Sequence changes in a minibinder against a bacterial DUF4304 protein

The target is a DUF4304 domain-containing protein from bacteria.

Target sequence: MDAALKAIVVPVLRERGFTGSFPHFRRIAAAVDLVTFQFDRNGGGFVIETAVAKKEGFTTHWGKHIPASKLTAWDLNPNERKRLKPREGAGTDAWFRFDGLVSCDAVAREALSQILRDKNA

Starting minibinder sequence: SMEELVRRTKRILDAIYAGMIAYVLSLLKSFEESGGVTEEQRERLKRIVEGYIEFFKGLKRAARNERIKRNLQWYINLLRRFKREVLGD

Predicted starting complex, target first:
């Protein structure tokens, strides 16, 4: 699954100004646009977490500063994130599944379709 | 409304979490000012943070709302990060 995302989705993210390395991508301008691929711990699926963070980065309650260049969507409160879901999986399966009969390339193209519809990506 | 419940719950959890961090930092500062942090004192602080993690895990197990469960997991992860980065776990 990683190879299909790296071949099909990541190049489009880079065209849109995203930097970073799989599974964490960021586009730093007036704000920081964040895209993270979150895989199921048990395998077979993933979701896409998107968020917008401040250019100044994130400072923890104990004073550790995380610069924009190192932010991931996981640094934000879940209420500040958006989770992208497959179009046909809504309501019954919130994950992009790749452990069935659908090829990894087809799953990656559906993931790309949802990224292109998201105004934060 | 559900949005208001989640917002209110987030405020309460953030206040509890912020108080937990502030308390452990105040103890750590007190130990540092008294001549440095001993290994026994550091282990004691780690056990306090572990107790806070278990408190949030208990709330997560009891919660019925998935948005609240995700928020509780985020505070668990923050406390684990604090323990690792500040106390040297």

All structures and shifts in binding described here are the predictions of a computational model, and none has been observed in an experiment.

1. The first step changes Y to F at position 17, in helix 1 of the binder, and the variant comes out ahead of the starting design in the prediction. Both rings rest against H61 in a target loop, so the hydroxyl appears dispensable. Elsewhere, binder D14 gains a hydrogen bond to H61, and binder R70 forms a salt bridge with target E49 while nearing the like-charged target R81. The benefit may therefore be partly indirect. This variant becomes the running best.

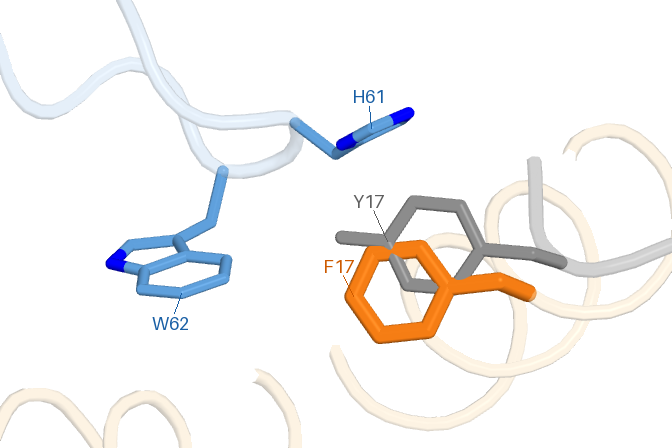
Y to F at position 17 beside target H61 and W62, with the old side chain gray, the new one orange and target residues blue. Each close-up shows one of several predicted models, with close polar atoms joined by dashes; only those that persist from model to model count as bonds in the text.

2. With R to H at position 70, in helix 3, the modelled interaction gets weaker. The arginine pairs with target E49 and lies against target P78 and R83, whereas histidine keeps only the P78 contact. The shorter, largely neutral side chain removes a positive charge from beside target R81 and R83, but that relief apparently does not offset the lost contacts. R70 stays.

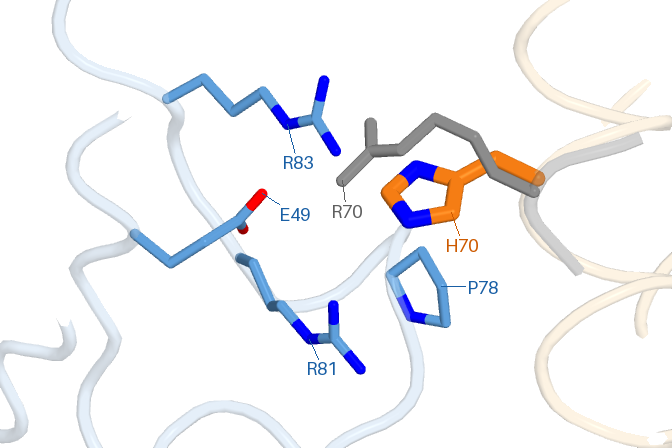
R to H at position 70, with target E49, P78, R81 and R83.

3. Two changes in helix 3, N to V at position 71 and W to A at position 74, bring a large predicted loss. In the running best, binder N71 hydrogen-bonds to target N77, while binder W74 covers target L76, N77 and P78 and hydrogen-bonds to the backbone of target W74 and L76. The variant cannot be placed reliably on the target. Neither new side chain can form a hydrogen bond, and alanine lacks the indole's broad surface, so either change could be responsible. Both are dropped.

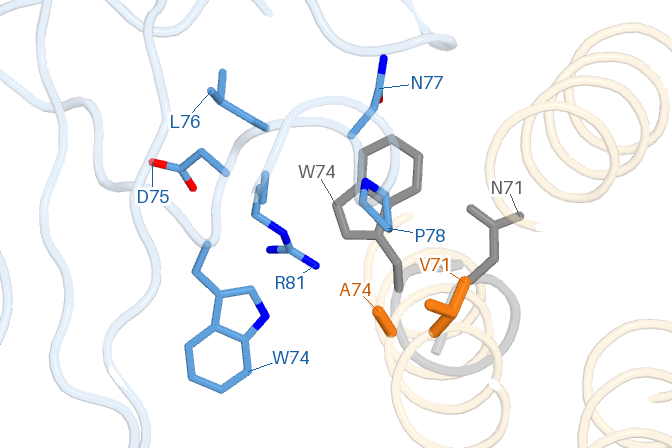
N to V at position 71 and W to A at position 74, facing target W74, L76, N77 and P78.

4. Changing E to L at position 85 and V to M at position 86 makes the design far less likely to bind, by the model. At this end of helix 3, E85 hydrogen-bonds to target W62 and forms a salt bridge with target K64, and V86 sits against W62. No dependable complex emerges for the variant. Leucine can supply neither polar interaction, and the longer methionine may fit poorly, although the two effects are not separated. The running best is unchanged.

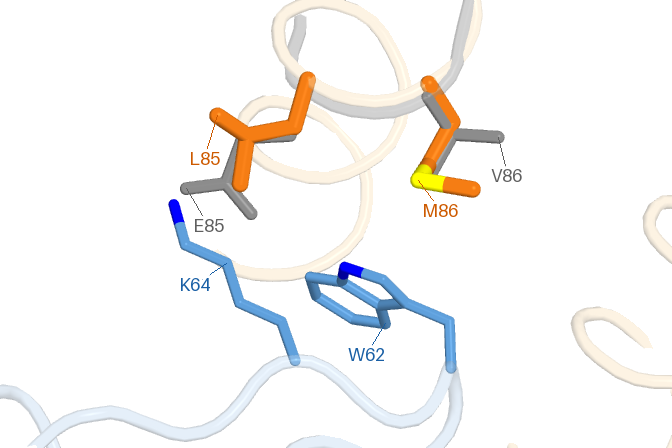
E to L at position 85 and V to M at position 86, overlaid on the earlier design's pose near target W62 and K64.

5. A variant with D to E at position 14 and I to R at position 21, both in helix 1, underperforms badly in silico. Beforehand, D14 hydrogen-bonds to target H61, and I21 nestles against the rings of target H61 and W62. Afterwards, the binder's placement is uncertain. Putting a long, charged side chain into a nonpolar contact is the more drastic change and the likelier cause, but this step alone cannot show that. Neither change is kept.

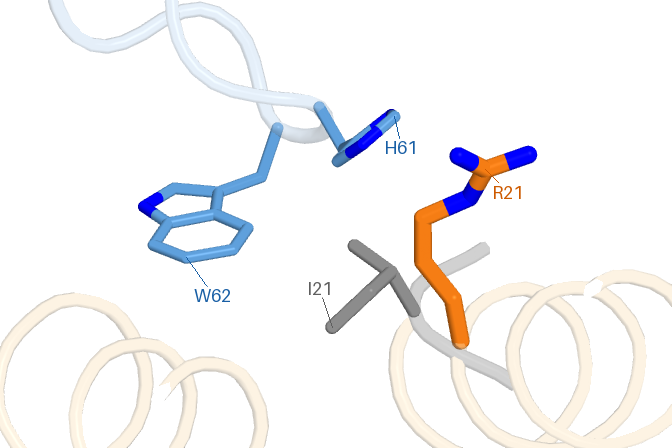
I to R at position 21, next to target H61 and W62.

6. Pairing D to E at position 14 with A to R at position 18 leaves the prediction about level. Glutamate preserves the hydrogen bond to target H61, and arginine leans on that histidine, which alanine only grazes. Other contacts shift without net benefit: binder K10 gains a hydrogen bond to target N79, binder L78 settles against target W62, and binder W74 switches a backbone hydrogen bond from target W74 to D75. That E14 is tolerated here points toward R21 as the trouble in step 5. The running best stays as it is.

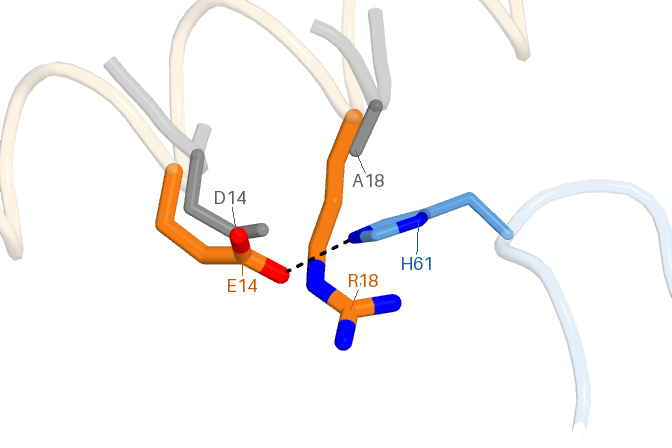
D to E at position 14 and A to R at position 18, around target H61.

7. The change of A to S at position 22, in helix 1, makes no appreciable difference in the model. Neither residue is in sustained contact with the target, so the added hydroxyl presumably has no partner there. Alanine is retained.

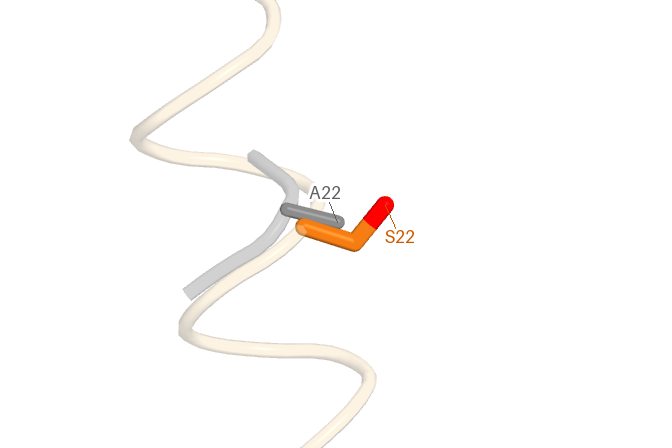
A to S at position 22, with no target residue near enough to be drawn.

8. With F to H at position 17 and Y to H at position 75, the design falls far behind in the prediction. F17 on helix 1 lies against target H61, while Y75 on helix 3 only brushes target N77. The model finds no trustworthy arrangement for the variant. Smaller, more polar rings could weaken the H61 contact or disturb the binder's own packing, and the loss cannot be assigned to one position. Both changes are discarded.

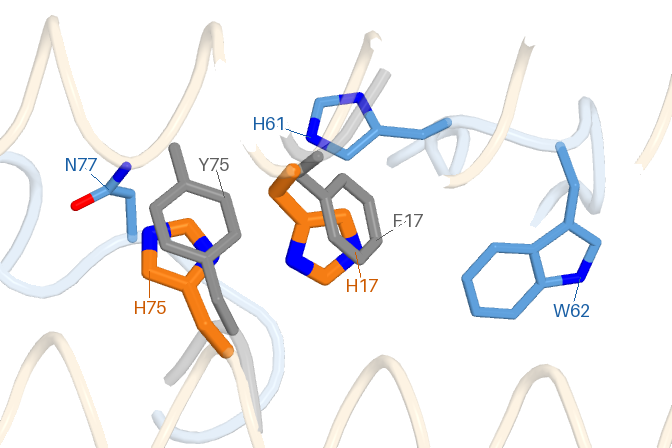
F to H at position 17 and Y to H at position 75, with target H61, W62 and N77.

9. On its own, D to R at position 14 makes the modelled interaction much weaker. Aspartate hydrogen-bonds to target H61, as glutamate does in step 6, but the arginine variant has no well-defined position on the target. The site seems to favor an acidic hydrogen-bond acceptor, a role that a bulky, positively charged donor cannot fill. D14 remains.

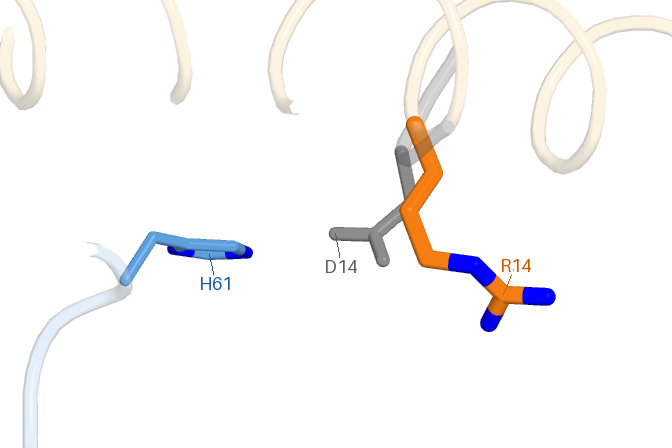
D to R at position 14, beside target H61.

10. Changing F to V at position 82, in helix 3, produces a large predicted loss. F82 presses against target W62, along with binder I21, L25, R81 and V86. With valine, the model no longer settles on a complex. The short, branched side chain probably leaves a gap in the cluster around the tryptophan, and it is also less suited to a helix. The running best keeps F82.

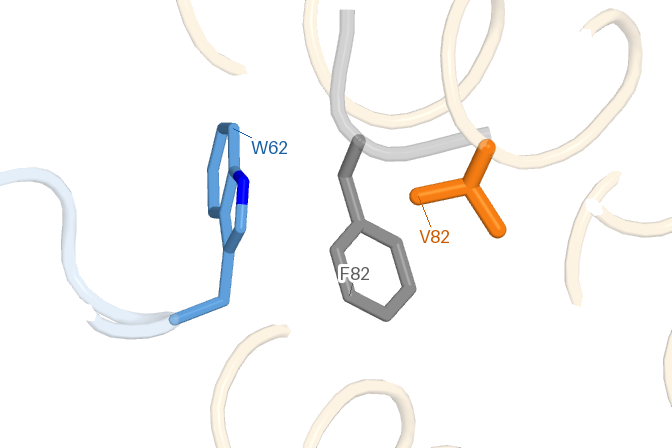
F to V at position 82, superimposed on the earlier design's pose at target W62.

11. After E to R at position 85, the design is less likely to bind, by the model. The hydrogen bond to target W62 disappears, as do the packing and salt bridge with K64 on a target strand. Arginine instead puts a positive charge near that lysine. Binder R81 is no longer close to K64, and binder W74 gains contact with target D75, but these shifts seem too small to make up for turning attraction into repulsion. The change is not adopted.

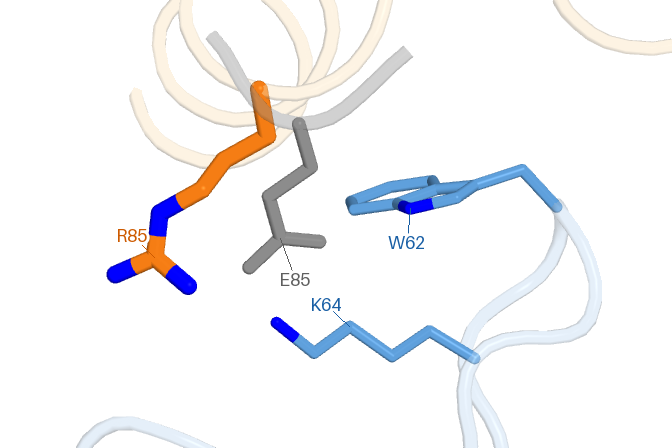
E to R at position 85, with target W62 and K64.

12. The variant with R to L at position 81, in helix 3, comes out far behind in the prediction. Binder R81 lies along target W62 and forms a salt bridge with target D75, despite the nearby positive charge of target K64. The leucine variant yields no reliable complex. Leucine offers nonpolar surface but lacks arginine's reach and charge, which suggests that pairing with D75 matters more than avoiding K64. Arginine is kept.

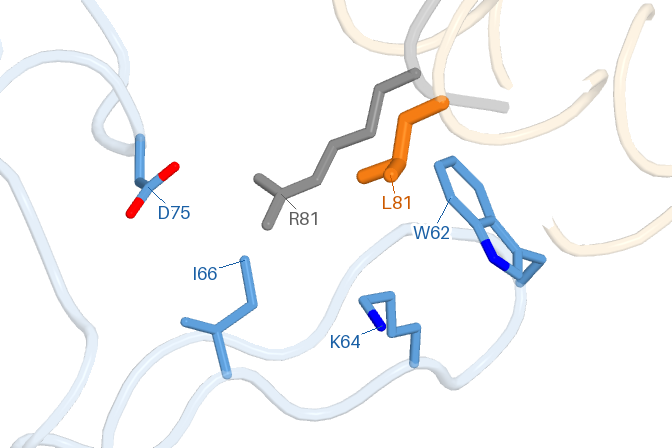
R to L at position 81, among target W62, K64, I66 and D75.

13. Combining D to F at position 14 with R to A at position 44 greatly weakens the modelled interaction. Phenylalanine cannot make the hydrogen bond from D14 to target H61, and where the variant would sit is unresolved. R44, in helix 2, has no lasting contact with the target. Given step 9, position 14 is the more plausible cause, though an effect of A44 on the binder's fold is not excluded. Neither change goes forward.

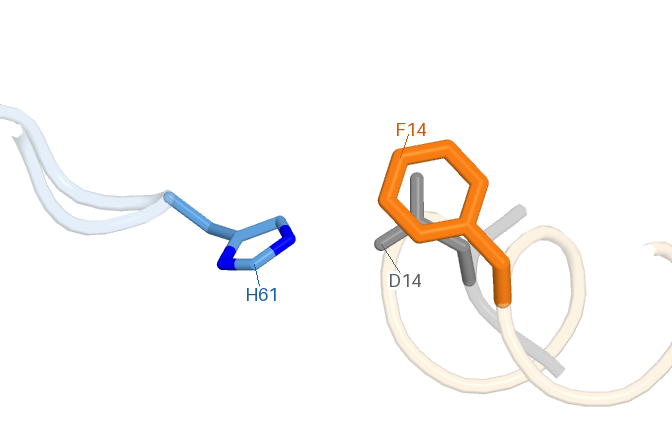
D to F at position 14, near target H61.

14. With L to Q at position 78, in helix 3, the design outperforms the running best in silico. Both side chains make only glancing contact with target W62, so the contacts do not explain the gain. A polar amide might suit the surroundings better than leucine does, but that is conjecture. Q78 joins F17 in the new running best.

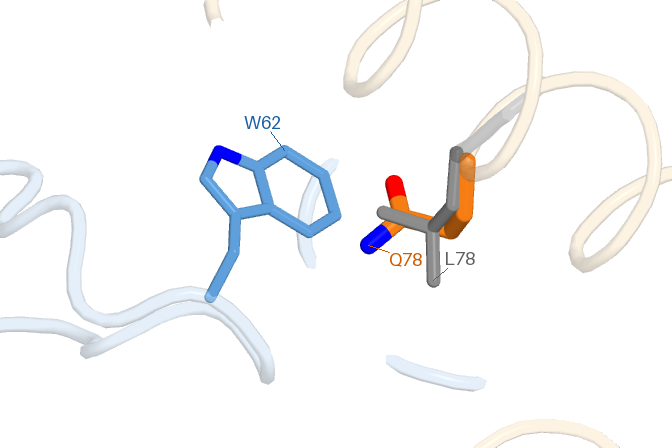
L to Q at position 78, alongside target W62.

15. Together, F to S at position 17 and R to W at position 81 give a large predicted loss. Serine removes the ring that meets target H61, and tryptophan removes the charge that pairs with target D75 while adding bulk beside target W62. The model cannot position this variant with confidence. The result agrees with steps 8 and 12, where these positions are also altered, but it does not apportion the damage. Both changes are set aside.

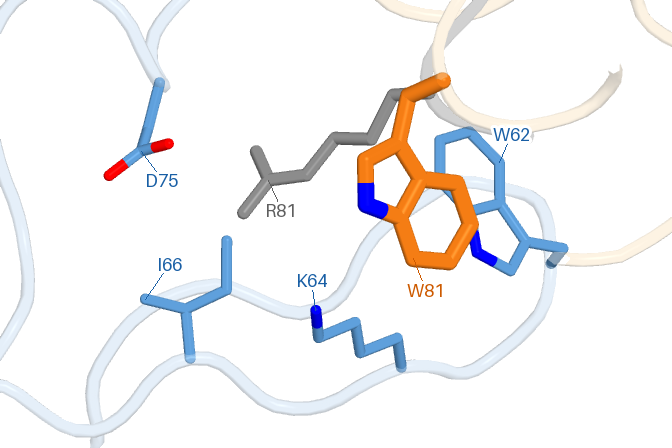
R to W at position 81, laid over the earlier design's pose with target W62, K64, I66 and D75.

16. Together, K to L at position 10 and R to Q at position 67 give a predicted gain. In helix 1, leucine rests on target N79, as the lysine does before it. In helix 3, glutamine hydrogen-bonds to the backbone of target P78, whereas arginine has no persistent target partner. Binder N71 also gains contact with P78, and the hydrogen bond from binder D14 moves from target H61 to N77. The new backbone bond is a plausible contributor, though neither change is tested alone. Both enter the running best.

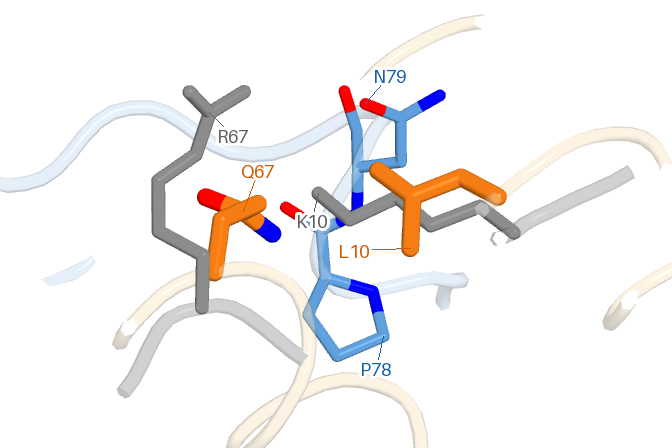
K to L at position 10 and R to Q at position 67, by target P78 and N79.

17. Changing W to K at position 74 leaves the design much less likely to bind, by the model. The binder's tryptophan spans target D75, L76, N77 and P78 and hydrogen-bonds to the backbone of target W74 and L76. No credible placement is found with lysine, whose thin, flexible chain presumably cannot stand in for a flat indole. Losing the tryptophan may thus be enough to account for step 3 as well. Binder W74 stays.

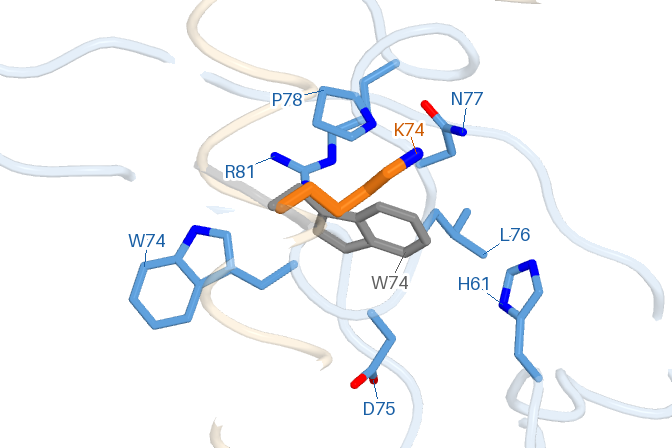
W to K at position 74, overlaid on the earlier design's pose beside target W74, D75, L76, N77 and P78.

18. A variant carrying R to E at position 70 and W to I at position 74 underperforms by a wide margin in silico. In the running best, binder R70 lies against the like-charged target R83, so glutamate could in principle offer a better match. The variant's placement is too uncertain to reveal any such pairing. Isoleucine is nonpolar but has neither the indole's breadth nor its hydrogen-bond donor, and step 17 makes position 74 the likelier cause. Neither change is carried forward.

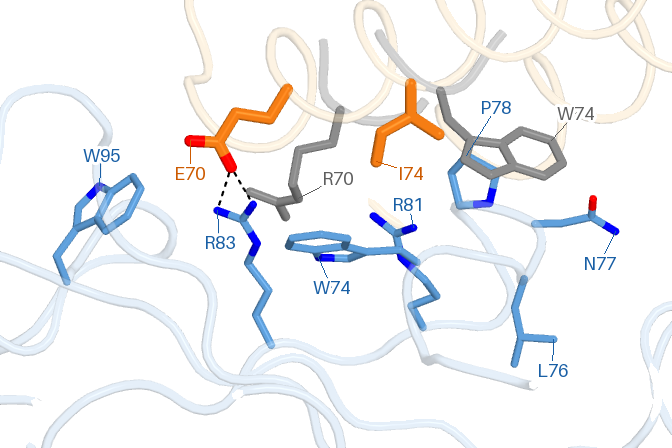
R to E at position 70 and W to I at position 74, with target L76, N77, P78, R81 and R83.

19. With N to Y at position 71, the modelled interaction gets far weaker. Asparagine hydrogen-bonds to target N77 and the backbone of target N79, whereas tyrosine lies across N77, P78 and N79 and makes neither bond. Binder Q67 also loses its bond to the P78 backbone, binder D14 returns from target N77 to H61, and binder R70 shifts from target R83 to P78. The larger ring appears to disrupt a polar network that extra packing cannot replace. N71 is retained.

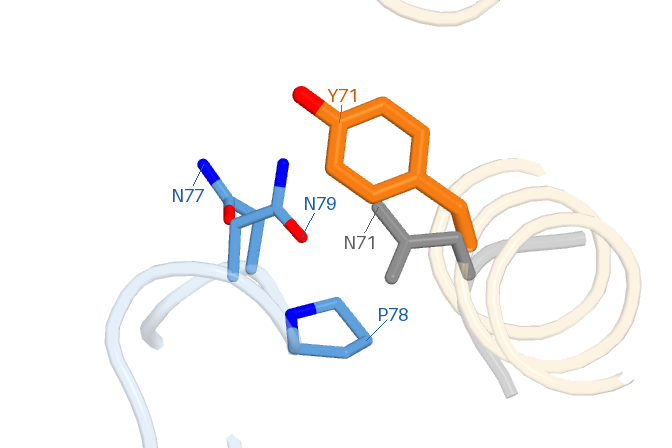
N to Y at position 71, against target N77, P78 and N79.

The best design overall is the one from step 16, which comes out far ahead of the start in the prediction and has a confidently modelled interface. It carries K to L at position 10, Y to F at position 17, R to Q at position 67 and L to Q at position 78.

Final sequence: SMEELVRRTLRILDAIFAGMIAYVLSLLKSFEESGGVTEEQRERLKRIVEGYIEFFKGLKRAARNEQIKRNLQWYINQLRRFKREVLGD

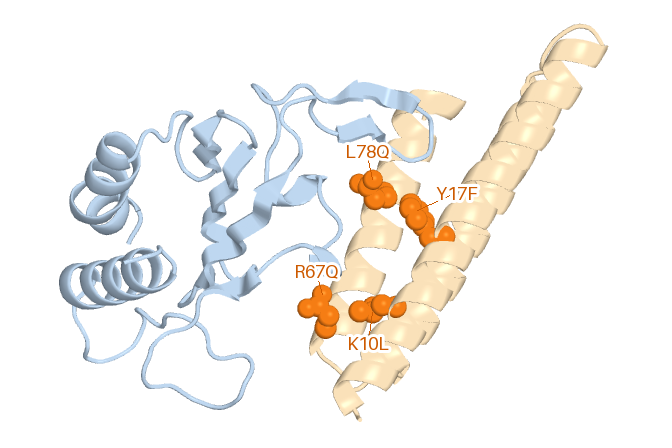
The whole final complex, with the target pale blue, the binder pale orange and the side chains that differ from the start as orange spheres.

The predictions favor a binder whose helices 1 and 3 cover two patches of this target. At the target loop holding H61 and W62, they favor aromatic and aliphatic side chains: binder F17 and I21 against H61, and I21, L25, F82 and V86 around W62. Phenylalanine is preferred to tyrosine at position 17 and strongly preferred to valine at 82, while glutamine outperforms leucine at 78 for unclear reasons. Matched charges border this cluster, with binder R81 facing target D75 and binder E85 facing target K64.

Along target residues 74 to 79, the predictions favor tryptophan at binder position 74 and compact hydrogen-bonding groups around it: asparagine at 71, an acidic residue at 14, and glutamine at 67, the last tested only together with leucine at 10. Arginine fares better than histidine at position 70. The model argues against replacing binder W74, shrinking F82, putting a bulky ring at 71, removing the charge at 81, or reversing the charge at 14 or 85. On the less certain evidence of paired changes, it also disfavors a polar residue at 17 and a charged one at 21.